# Editing a minibinder against a DUF1638 domain-containing protein

The target was a DUF1638 domain-containing protein.

Target sequence: MKKGKVIIACQVMKPELDSLAGEDNSIEIRYLEYSLHERPKKMPKLLQEQIDIAEKYASQIVLGYGLCSNGVVGLRAPKQGLIIPKVHDCISLFLGSREAYDKIFRERPGTYYLTPGWVEAGNDPLGYMERDYVPKMGREMAEWGIKEELKNYSHIVLIDTKSRDMEPFRKVAKENAAFLGKEYEEISGSEDYFRKILFGPYDKKDFVILQPGEVMQLEMIL

Starting minibinder sequence: MTKEELERKLSEMIDALEYLIERVKNGEPIGGHSHNPEKQRRILLDVLESALEKMEEFIEEYFQ

Modelled complex:
């Protein structure tokens, strides 16, 4: 019976994780909807369901999720244990470390980040305005509302993950910046955290490592 | 713009703000990434509620 590593990750990381994993048959990645980390009340239940499925056959179970508004709090480790990235914000994963994110956040907290996966999901500001706001309130009010909602952001920053052709994502990100009247920048991401998620090794600096039956608690990430 | 047209437009903006506030309170997706998504939701609510309050005060004062 084949036993392999199972990664349970947000769909927003699909371009990066798929690119790095390639066709490695020892790694299975199960992607969940990108919106789960924005809905922390639903996230633990749906994540636990996937963990319980993977428990039946996986050799190791690793999450591609951090704290994300406490969405991983309350998860129970299966018989294999459970490995969870030690980050508060999933942007840290795209930048390669918690320290890298903390530095740029301190330098400019009014930054709206975009990644290829986020743009693909249509969850950039223009994307969700068109999908959710325009049908509800009409275009004029939707455009006004999204600008009011985001008025405290100064920059739209696309993270170049080098996982594939960035040009379609640049086009969308630049359109968002122009529409919102924000400065546009690109920064280079890093593969480092994604490689650790896929291939290990897993250490306590970068990961919470739950023993079988342990329950994920907020203080474990601090 | 007539006074009636201004009042109607302000009423539409109030309706839009109320919808956005309810989305945030109900935990609907608001997009984006932040260092602390729960804090970001609080900040967004503060922004939207302040705008709503200012518009309501303006209407009460101007259109008595």
């Amino acid at each position: 019976m084949k036993k392999g590593k199972v990664i349970i990750a947000c769909q927003v990381m699909k371009p990066e994780l798929d690119s790095l994993a390639g066709e490695d048959n020892s790694i299975e990645i199960r992607y969940l909807e990108y919106s789960l980390h924005e809905r922390p009340k639903k996230m633990p239940k749906l994540l636990q369901e996937q963990i319980d499925i993977a428990e039946k056959y996986a050799s190791q179970i690793v999450l591609g999720y951090g704290l994300c508004s406490n969405g991983v709090v309350g998860l129970r480790a299966p018989k294999q244990g459970l490995i969870i990235p030690k980050v508060h914000d999933c942007i840290s994963l795209f930048l390669g470390s918690r320290e890298a994110y903390d530095k740029i956040f301190r330098e400019r907290p009014g930054t709206y980040y975009l990644t290829p996966g986020w743009v693909e999901a249509g969850n950039d500001p223009l994307g969700y305005m068109e999908r959710d706001y325009v049908p509800k309130m009409g275009r004029e009010m939707a455009e006004w509302g999204i600008k009011e909602e985001l008025k405290n952001y100064s920059h739209i920053v696309l993270i170049d993950t080098k996982s594939r052709d960035m040009e379609p994502f640049r086009k969308v990100a630049k359109e968002n910046a122009a529409f919102l009247g924000k400065e546009y920048e690109e920064i280079s991401g890093s593969e480092d955290y994604f490689r650790k998620i896929l291939f290990g090794p897993y250490d306590k600096k970068d990961f919470v490592i739950l023993q079988p039956g342990e329950v994920m608690q907020l203080e474990m990430i601090l | 713009m007539t006074k009636e047209e201004l009042e109607r437009k302000l009423s539409e903006m109030i309706d839009a703000l109320e919808y956005l506030i309810e989305r945030v309170k109900n935990g609907e997706p608001i997009g984006g990434h932040s260092h602390n998504p729960e804090k970001q939701r609080r900040i967004l609510l503060d922004v939207l509620e302040s705008a709503l309050e200012k518009m309501e005060e303006f209407i009460e004062e101007y259109f008595q």

All structures and binding outcomes here came from prediction, and none was measured.

## Step 1: G27H+Q40V

The G27H+Q40V variant ranked lower than the starting design, which remained the running best. The binder's loop residue Gly27 had grazed target Glu38 and Arg39, while Gln40, on its second helix, had hydrogen-bonded to target Tyr153. The variant could not be placed reliably on the target. Valine's side chain cannot form that hydrogen bond, a plausible cost, although the two edits were not separated.

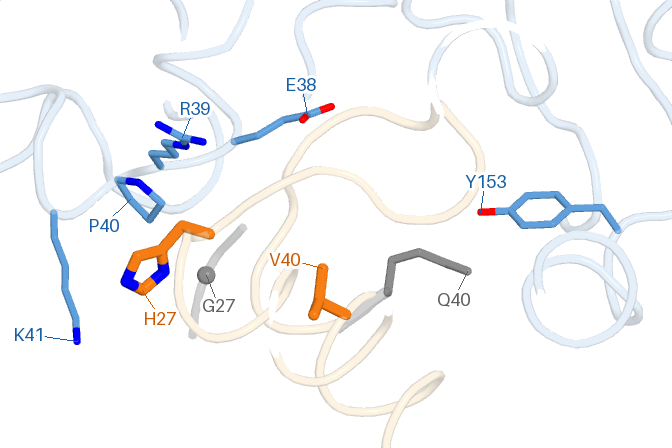
G27H+Q40V overlaid on the earlier pose near target Glu38, Arg39 and Tyr153, with old side chains in gray, new ones in orange and target residues in blue. Dashes in these pictures mark polar contacts in a single prediction; the text goes by what most predictions agree on, which may be fewer bonds.

## Step 2: Y19W

Y19W was predicted to be helpful and was carried forward. On the binder's first helix, Tyr19 had rested against target Lys136 and Met137. Tryptophan kept both contacts and also reached target Tyr133. Its larger ring system probably covered more of this patch, where an aromatic ring, a methionine and the carbon stem of a lysine offer nonpolar surface.

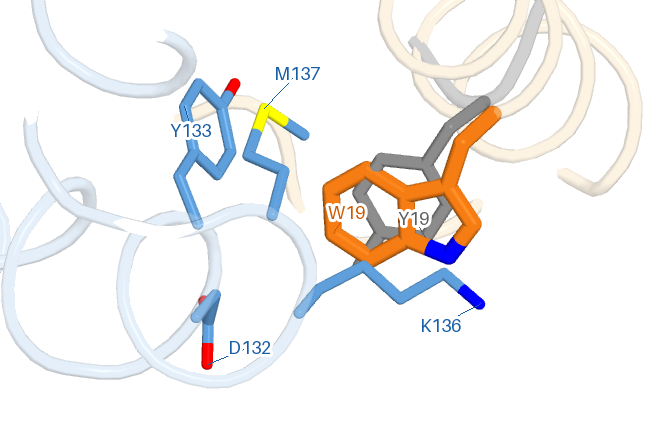
Y19W beside target Asp132, Tyr133, Lys136 and Met137.

## Step 3: H35P

With H35P, the design ranked higher and became the running best. In the binder's loop, His35 had touched target Tyr101 and Phe105 and made backbone hydrogen bonds to Asp89 and Tyr101. Proline gave up those bonds but lay against target Tyr101, Asp102 and Phe105, while binder His33 and Ser34 each gained a backbone hydrogen bond to target Tyr101. Proline restricts backbone rotation, so it may have held the loop in a shape that suited its neighbors.

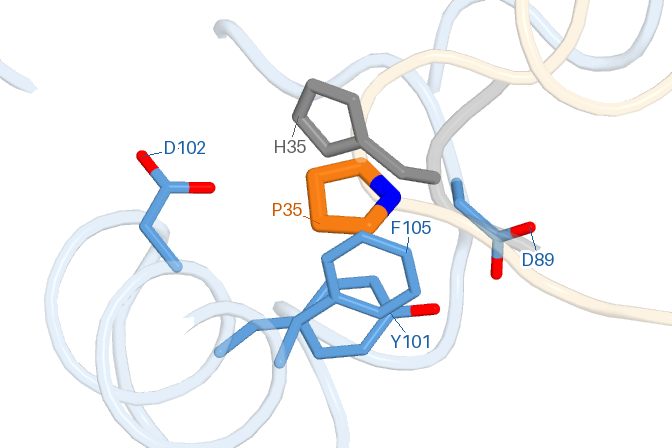
H35P with target Asp89, Tyr101, Asp102 and Phe105.

## Step 4: G32Y+L44T

G32Y+L44T ranked far higher, and both edits were kept. In the binder's loop, Gly32 had made a backbone hydrogen bond to target Tyr112, a role that fell to binder Gly31 in the new design. Tyr32 both lay against target Glu149 and hydrogen-bonded to it. On the binder's second helix, Leu44 had pressed on that same glutamate, whereas the smaller Thr44 only brushed it.

Tyrosine offers a carboxylate a hydrogen-bond donor that leucine's side chain lacks, and threonine may have made room for it. Neither edit was tried alone, so the gain belonged to the pair.

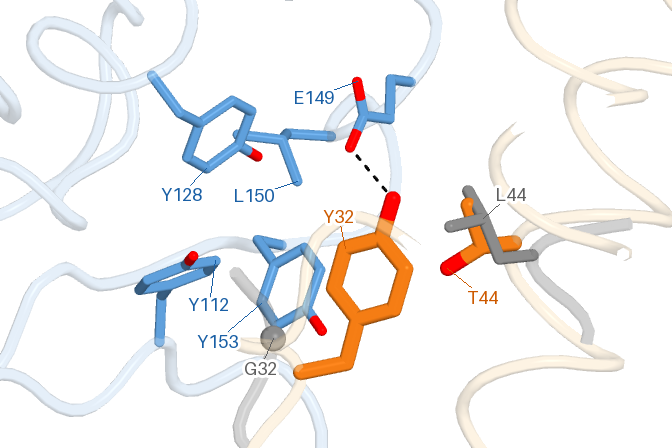
G32Y+L44T among target Tyr112, Tyr128, Glu149 and Tyr153.

## Step 5: P35R

P35R was predicted to be harmful, so proline stayed. The binder's Arg35 still touched target Tyr101 and Phe105 and formed a salt bridge with Asp102, but it also came close to the positive target Arg98. Binder Ser34 lost its backbone hydrogen bond to target Tyr101, and binder His33 its hydrogen bond to target Asp89. Repulsion and a looser loop may have outweighed the new salt bridge.

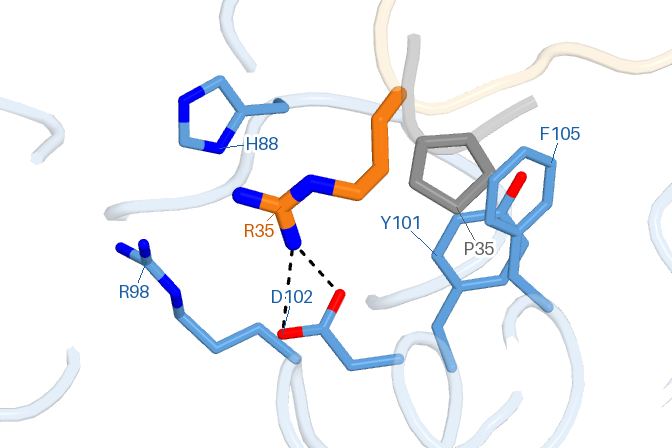
P35R near target Arg98, Tyr101, Asp102 and Phe105.

## Step 6: G31V+M55I

The design carrying G31V+M55I ranked far lower and was dropped. The backbone of binder Gly31 had bonded to target Tyr112, and Met55 on the binder's second helix had leaned on target Trp144. No dependable bound arrangement emerged. Valine may have crowded the loop, or the branched isoleucine may have fitted the tryptophan less well than flexible methionine did.

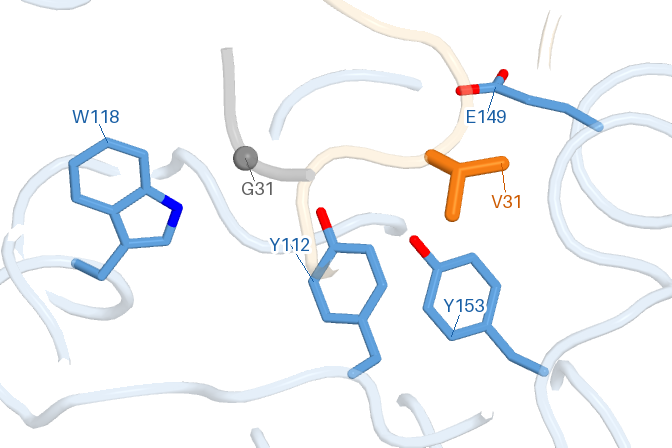
G31V overlaid on the earlier pose beside target Tyr112, Trp118, Glu149 and Tyr153.

## Step 7: M13R+Q40H

Together, M13R+Q40H were predicted to be very harmful and were not kept. The direct contacts did little to explain this. On the binder's first helix, Arg13 touched target Met141 and Trp144 as methionine had, and binder His40 retained the hydrogen bond to target Tyr153 while also packing against it. Elsewhere, the loop lost contacts with target Tyr112, Trp118 and Asp102, which suggested an indirect effect on its seating.

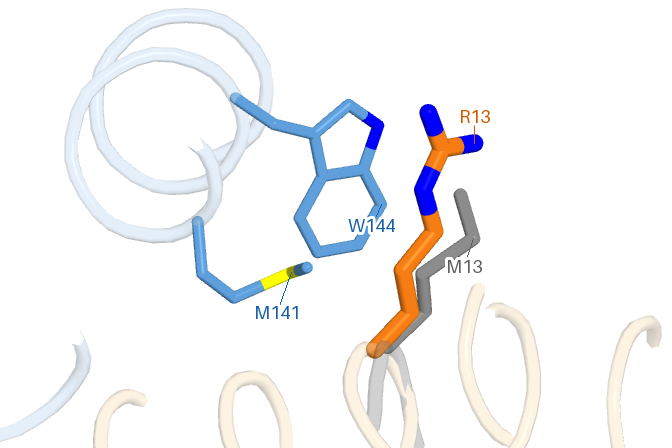
M13R against target Met141 and Trp144.

## Step 8: R23F

R23F ranked far lower than the running best. On the binder's first helix, Arg23 had lain along target Asp132 and Tyr133 and formed a salt bridge with the aspartate. Phenylalanine touched both residues but could not pair with the charge, which was the likeliest cause of the drop. The backbone bond from binder Gly31 to target Tyr112 also disappeared.

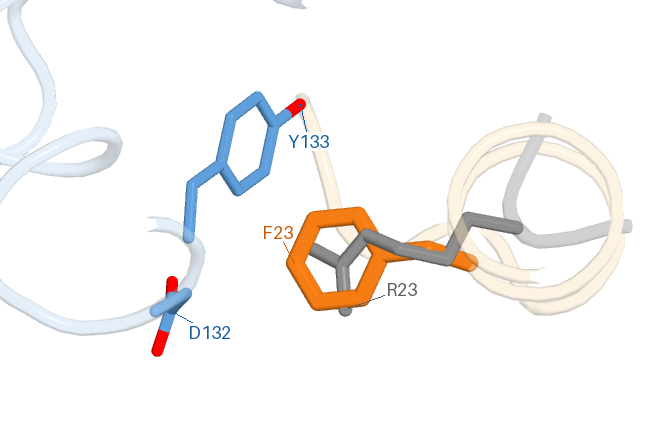
R23F next to target Asp132 and Tyr133.

## Step 9: W19Y+S34H

W19Y+S34H ranked lower, leaving the running best unchanged. Binder Tyr19 touched target Tyr133, Lys136 and Met137, just as tryptophan had. In the binder's loop, His34 preserved serine's backbone bonds to target Asp89 and Tyr101 and its contact with Phe105. Contacts elsewhere with target Met141, Tyr112 and Asp102 were lost. Undoing the helpful edit of step 2 could account for the result, so the effect of S34H remained unclear.

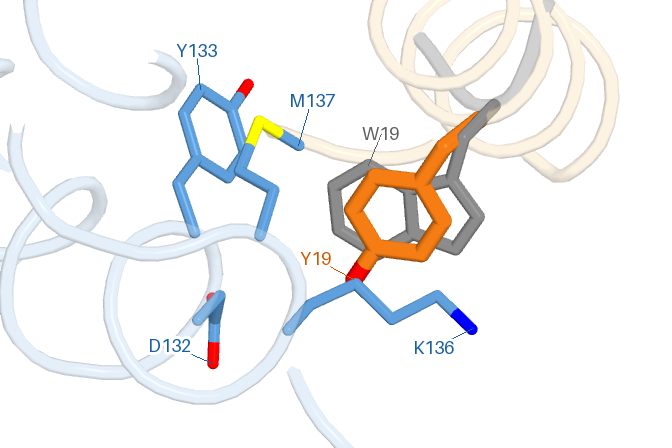
W19Y with target Asp132, Tyr133, Lys136 and Met137.

## Step 10: W19D

W19D was predicted to be strongly harmful and was discarded. The binder lost any well-defined placement on the target. Aspartate is too short and polar to replace tryptophan's cover over target Tyr133, Lys136 and Met137, and the nearby target Asp132 may have repelled it.

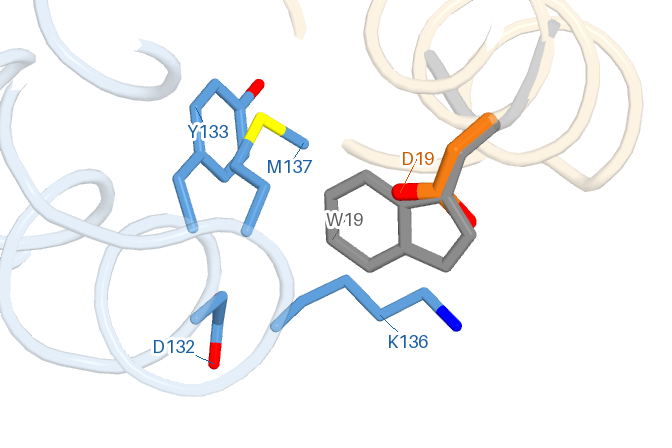
W19D overlaid on the earlier pose near target Asp132, Tyr133, Lys136 and Met137.

## Step 11: K9R+L20V

With K9R+L20V, both on the binder's first helix, the design ranked lower and was set aside. Arg9 maintained lysine's salt bridge to target Glu140. Binder Leu20 had sat against target Tyr133 and Gly145, whereas valine touched Tyr133 and Glu149. Leucine's extra reach may better fill the space over a glycine, though K9R could not be excluded as a cause.

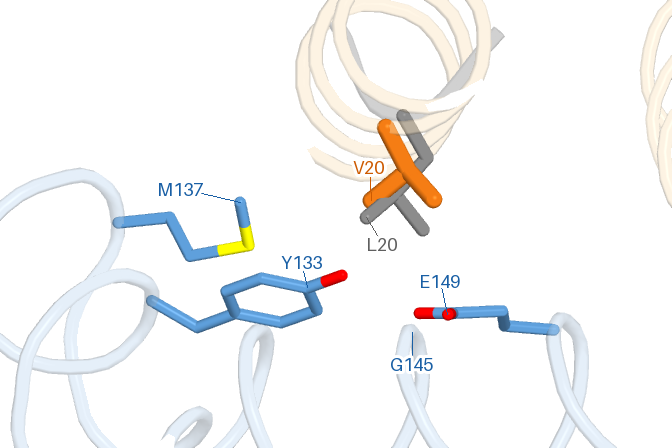
L20V among target Tyr133, Met137, Gly145 and Glu149.

## Step 12: M13V+R23E

M13V+R23E ranked far lower, and neither edit was retained. The model gave no trustworthy complex. Glutamate at binder position 23 would face target Asp132 with a like charge in place of a salt bridge, consistent with the cost of losing arginine in step 8. Shortening binder Met13 may also have reduced packing on target Met141 and Trp144.

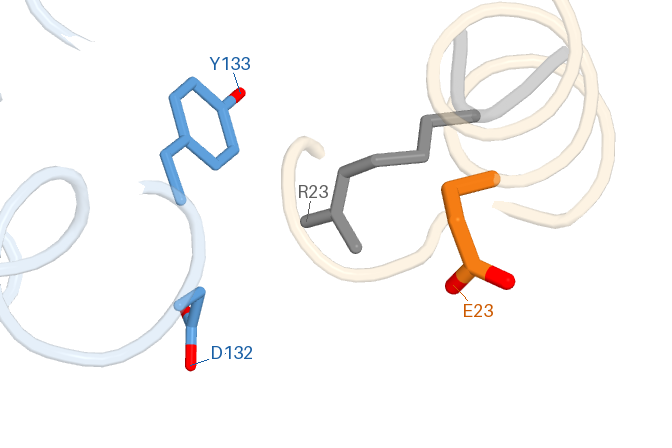
R23E beside target Asp132 and Tyr133.

## Step 13: E12D

E12D was predicted to be harmless, ranking about level with the running best, which stayed in place. Both glutamate and aspartate at this site on the binder's first helix only skimmed target Met141, so a shorter side chain of the same charge probably had little to disturb.

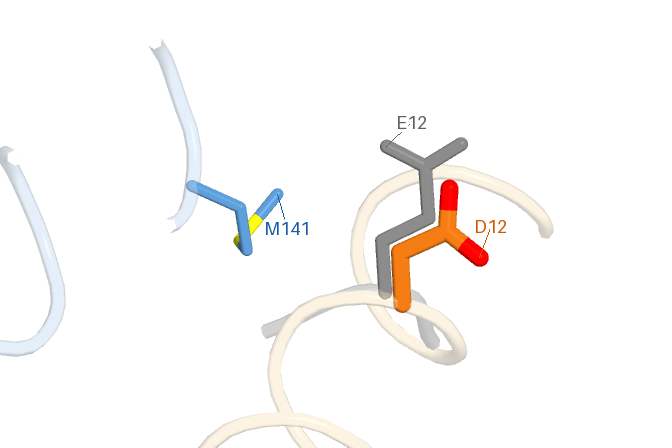
E12D near target Met141.

## Step 14: L17K+L20E

The L17K+L20E pair was predicted to be very harmful and was dropped. On the binder's first helix, Leu17 had contacted target Trp144, and Leu20 had covered target Tyr133 and Gly145. The variant found no convincing position on the target. Burying charged groups against these largely nonpolar surfaces would cost them their water, a likely reason for the result.

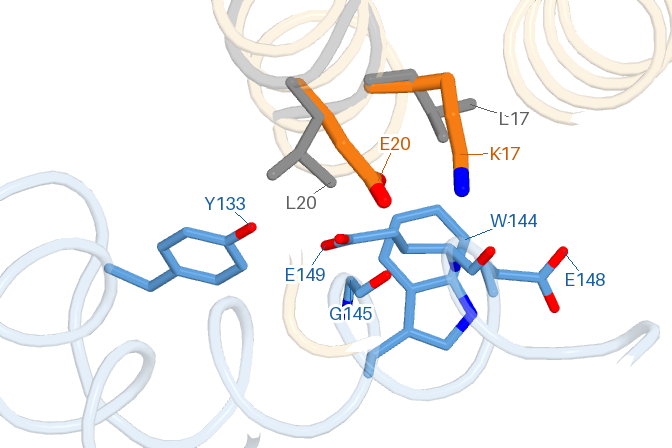
L17K+L20E overlaid on the earlier pose by target Tyr133, Trp144, Gly145, Glu148 and Glu149.

## Step 15: E12A+P35I

E12A+P35I ranked lower than the running best. Binder Ala12 settled against target Met141, which glutamate had hardly reached, and binder Ile35 kept proline's contacts with target Tyr101, Asp102 and Phe105. However, binder Gly31 lost its backbone bond to target Tyr112. This fitted the idea that proline helped through loop shape, although the edits were not isolated.

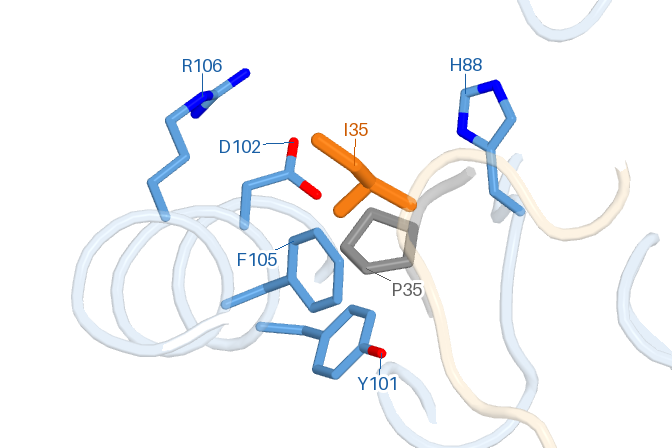
P35I with target Tyr101, Asp102 and Phe105.

## Step 16: G27Y

G27Y was predicted to be harmful, and glycine stayed. Neither residue at this binder loop position held a lasting contact with the target. Nearby, binder Glu28 gained contacts with target Pro40 and Ser69, while binder Pro29 lost target Tyr128 and binder Ile30 lost target His37. Glycine may permit a backbone turn that larger residues distort, which would also fit step 1.

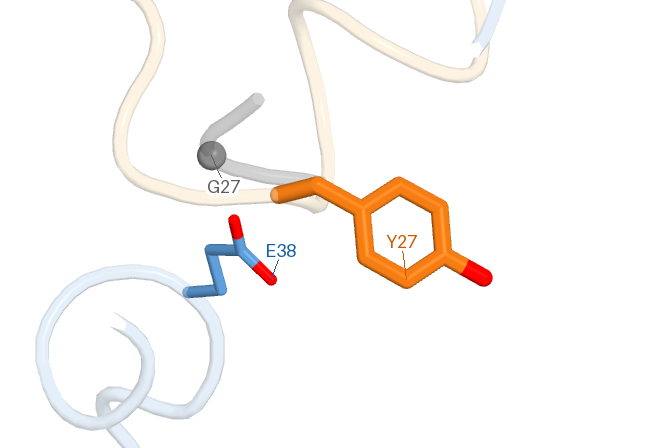
G27Y and target Glu38.

## Step 17: M13K

M13K ranked about the same as the running best and was not adopted. Binder Lys13 lay against target Met141 and Trp144 as methionine had, presumably using its long carbon stem. A positive charge was therefore tolerated here, pointing to Q40H or arginine's bulkier tip as the problem in step 7.

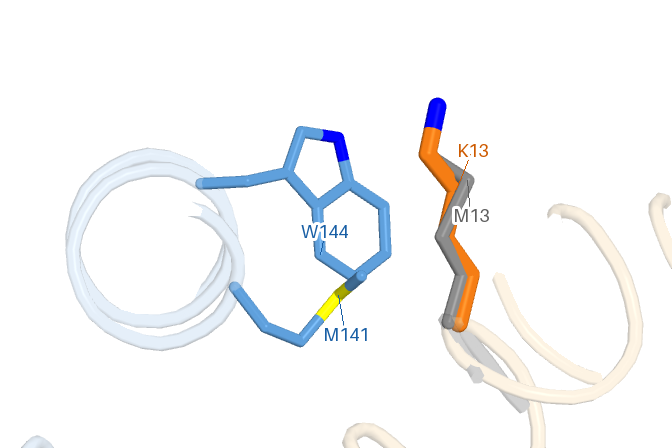
M13K against target Met141 and Trp144.

## Final design: Y19W+G32Y+H35P+L44T

The overall best was the design from step 4. It ranked far higher than the start, and its interface was predicted with confidence.

Final sequence: MTKEELERKLSEMIDALEWLIERVKNGEPIGYHSPNPEKQRRITLDVLESALEKMEEFIEEYFQ

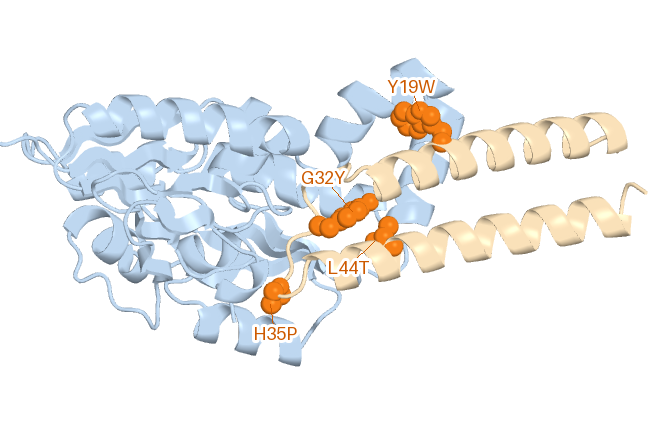
The whole final complex, with the target in pale blue, the binder in pale orange and the Y19W+G32Y+H35P+L44T side chains as orange spheres.

## What the predictions favored

On the binder's first helix, the predictions favored broad nonpolar cover of target Tyr133, Met137 and Trp144, supplied by Trp19, Leu17 and Leu20, together with a positive Arg23 opposite target Asp132. Binder position 13 accepted long, unbranched methionine or lysine, and position 12 accepted either acid.

In the binder's loop, they favored glycine at 27, a rigid Pro35, and backbone hydrogen bonds from Gly31, His33 and Ser34 to target Tyr112, Tyr101 and Asp89. The largest gain came from pairing an aromatic hydrogen-bond donor, binder Tyr32, with the small Thr44 near target Glu149. Binder Gln40 remained the preferred partner for target Tyr153, although it was only replaced alongside other edits.

The predictions argued against removing the positive charge at binder position 23, shrinking Trp19, or replacing Gly27 or Pro35. On the weaker evidence of paired edits, they also disfavored charges at 17 and 20 and a branched side chain at 31.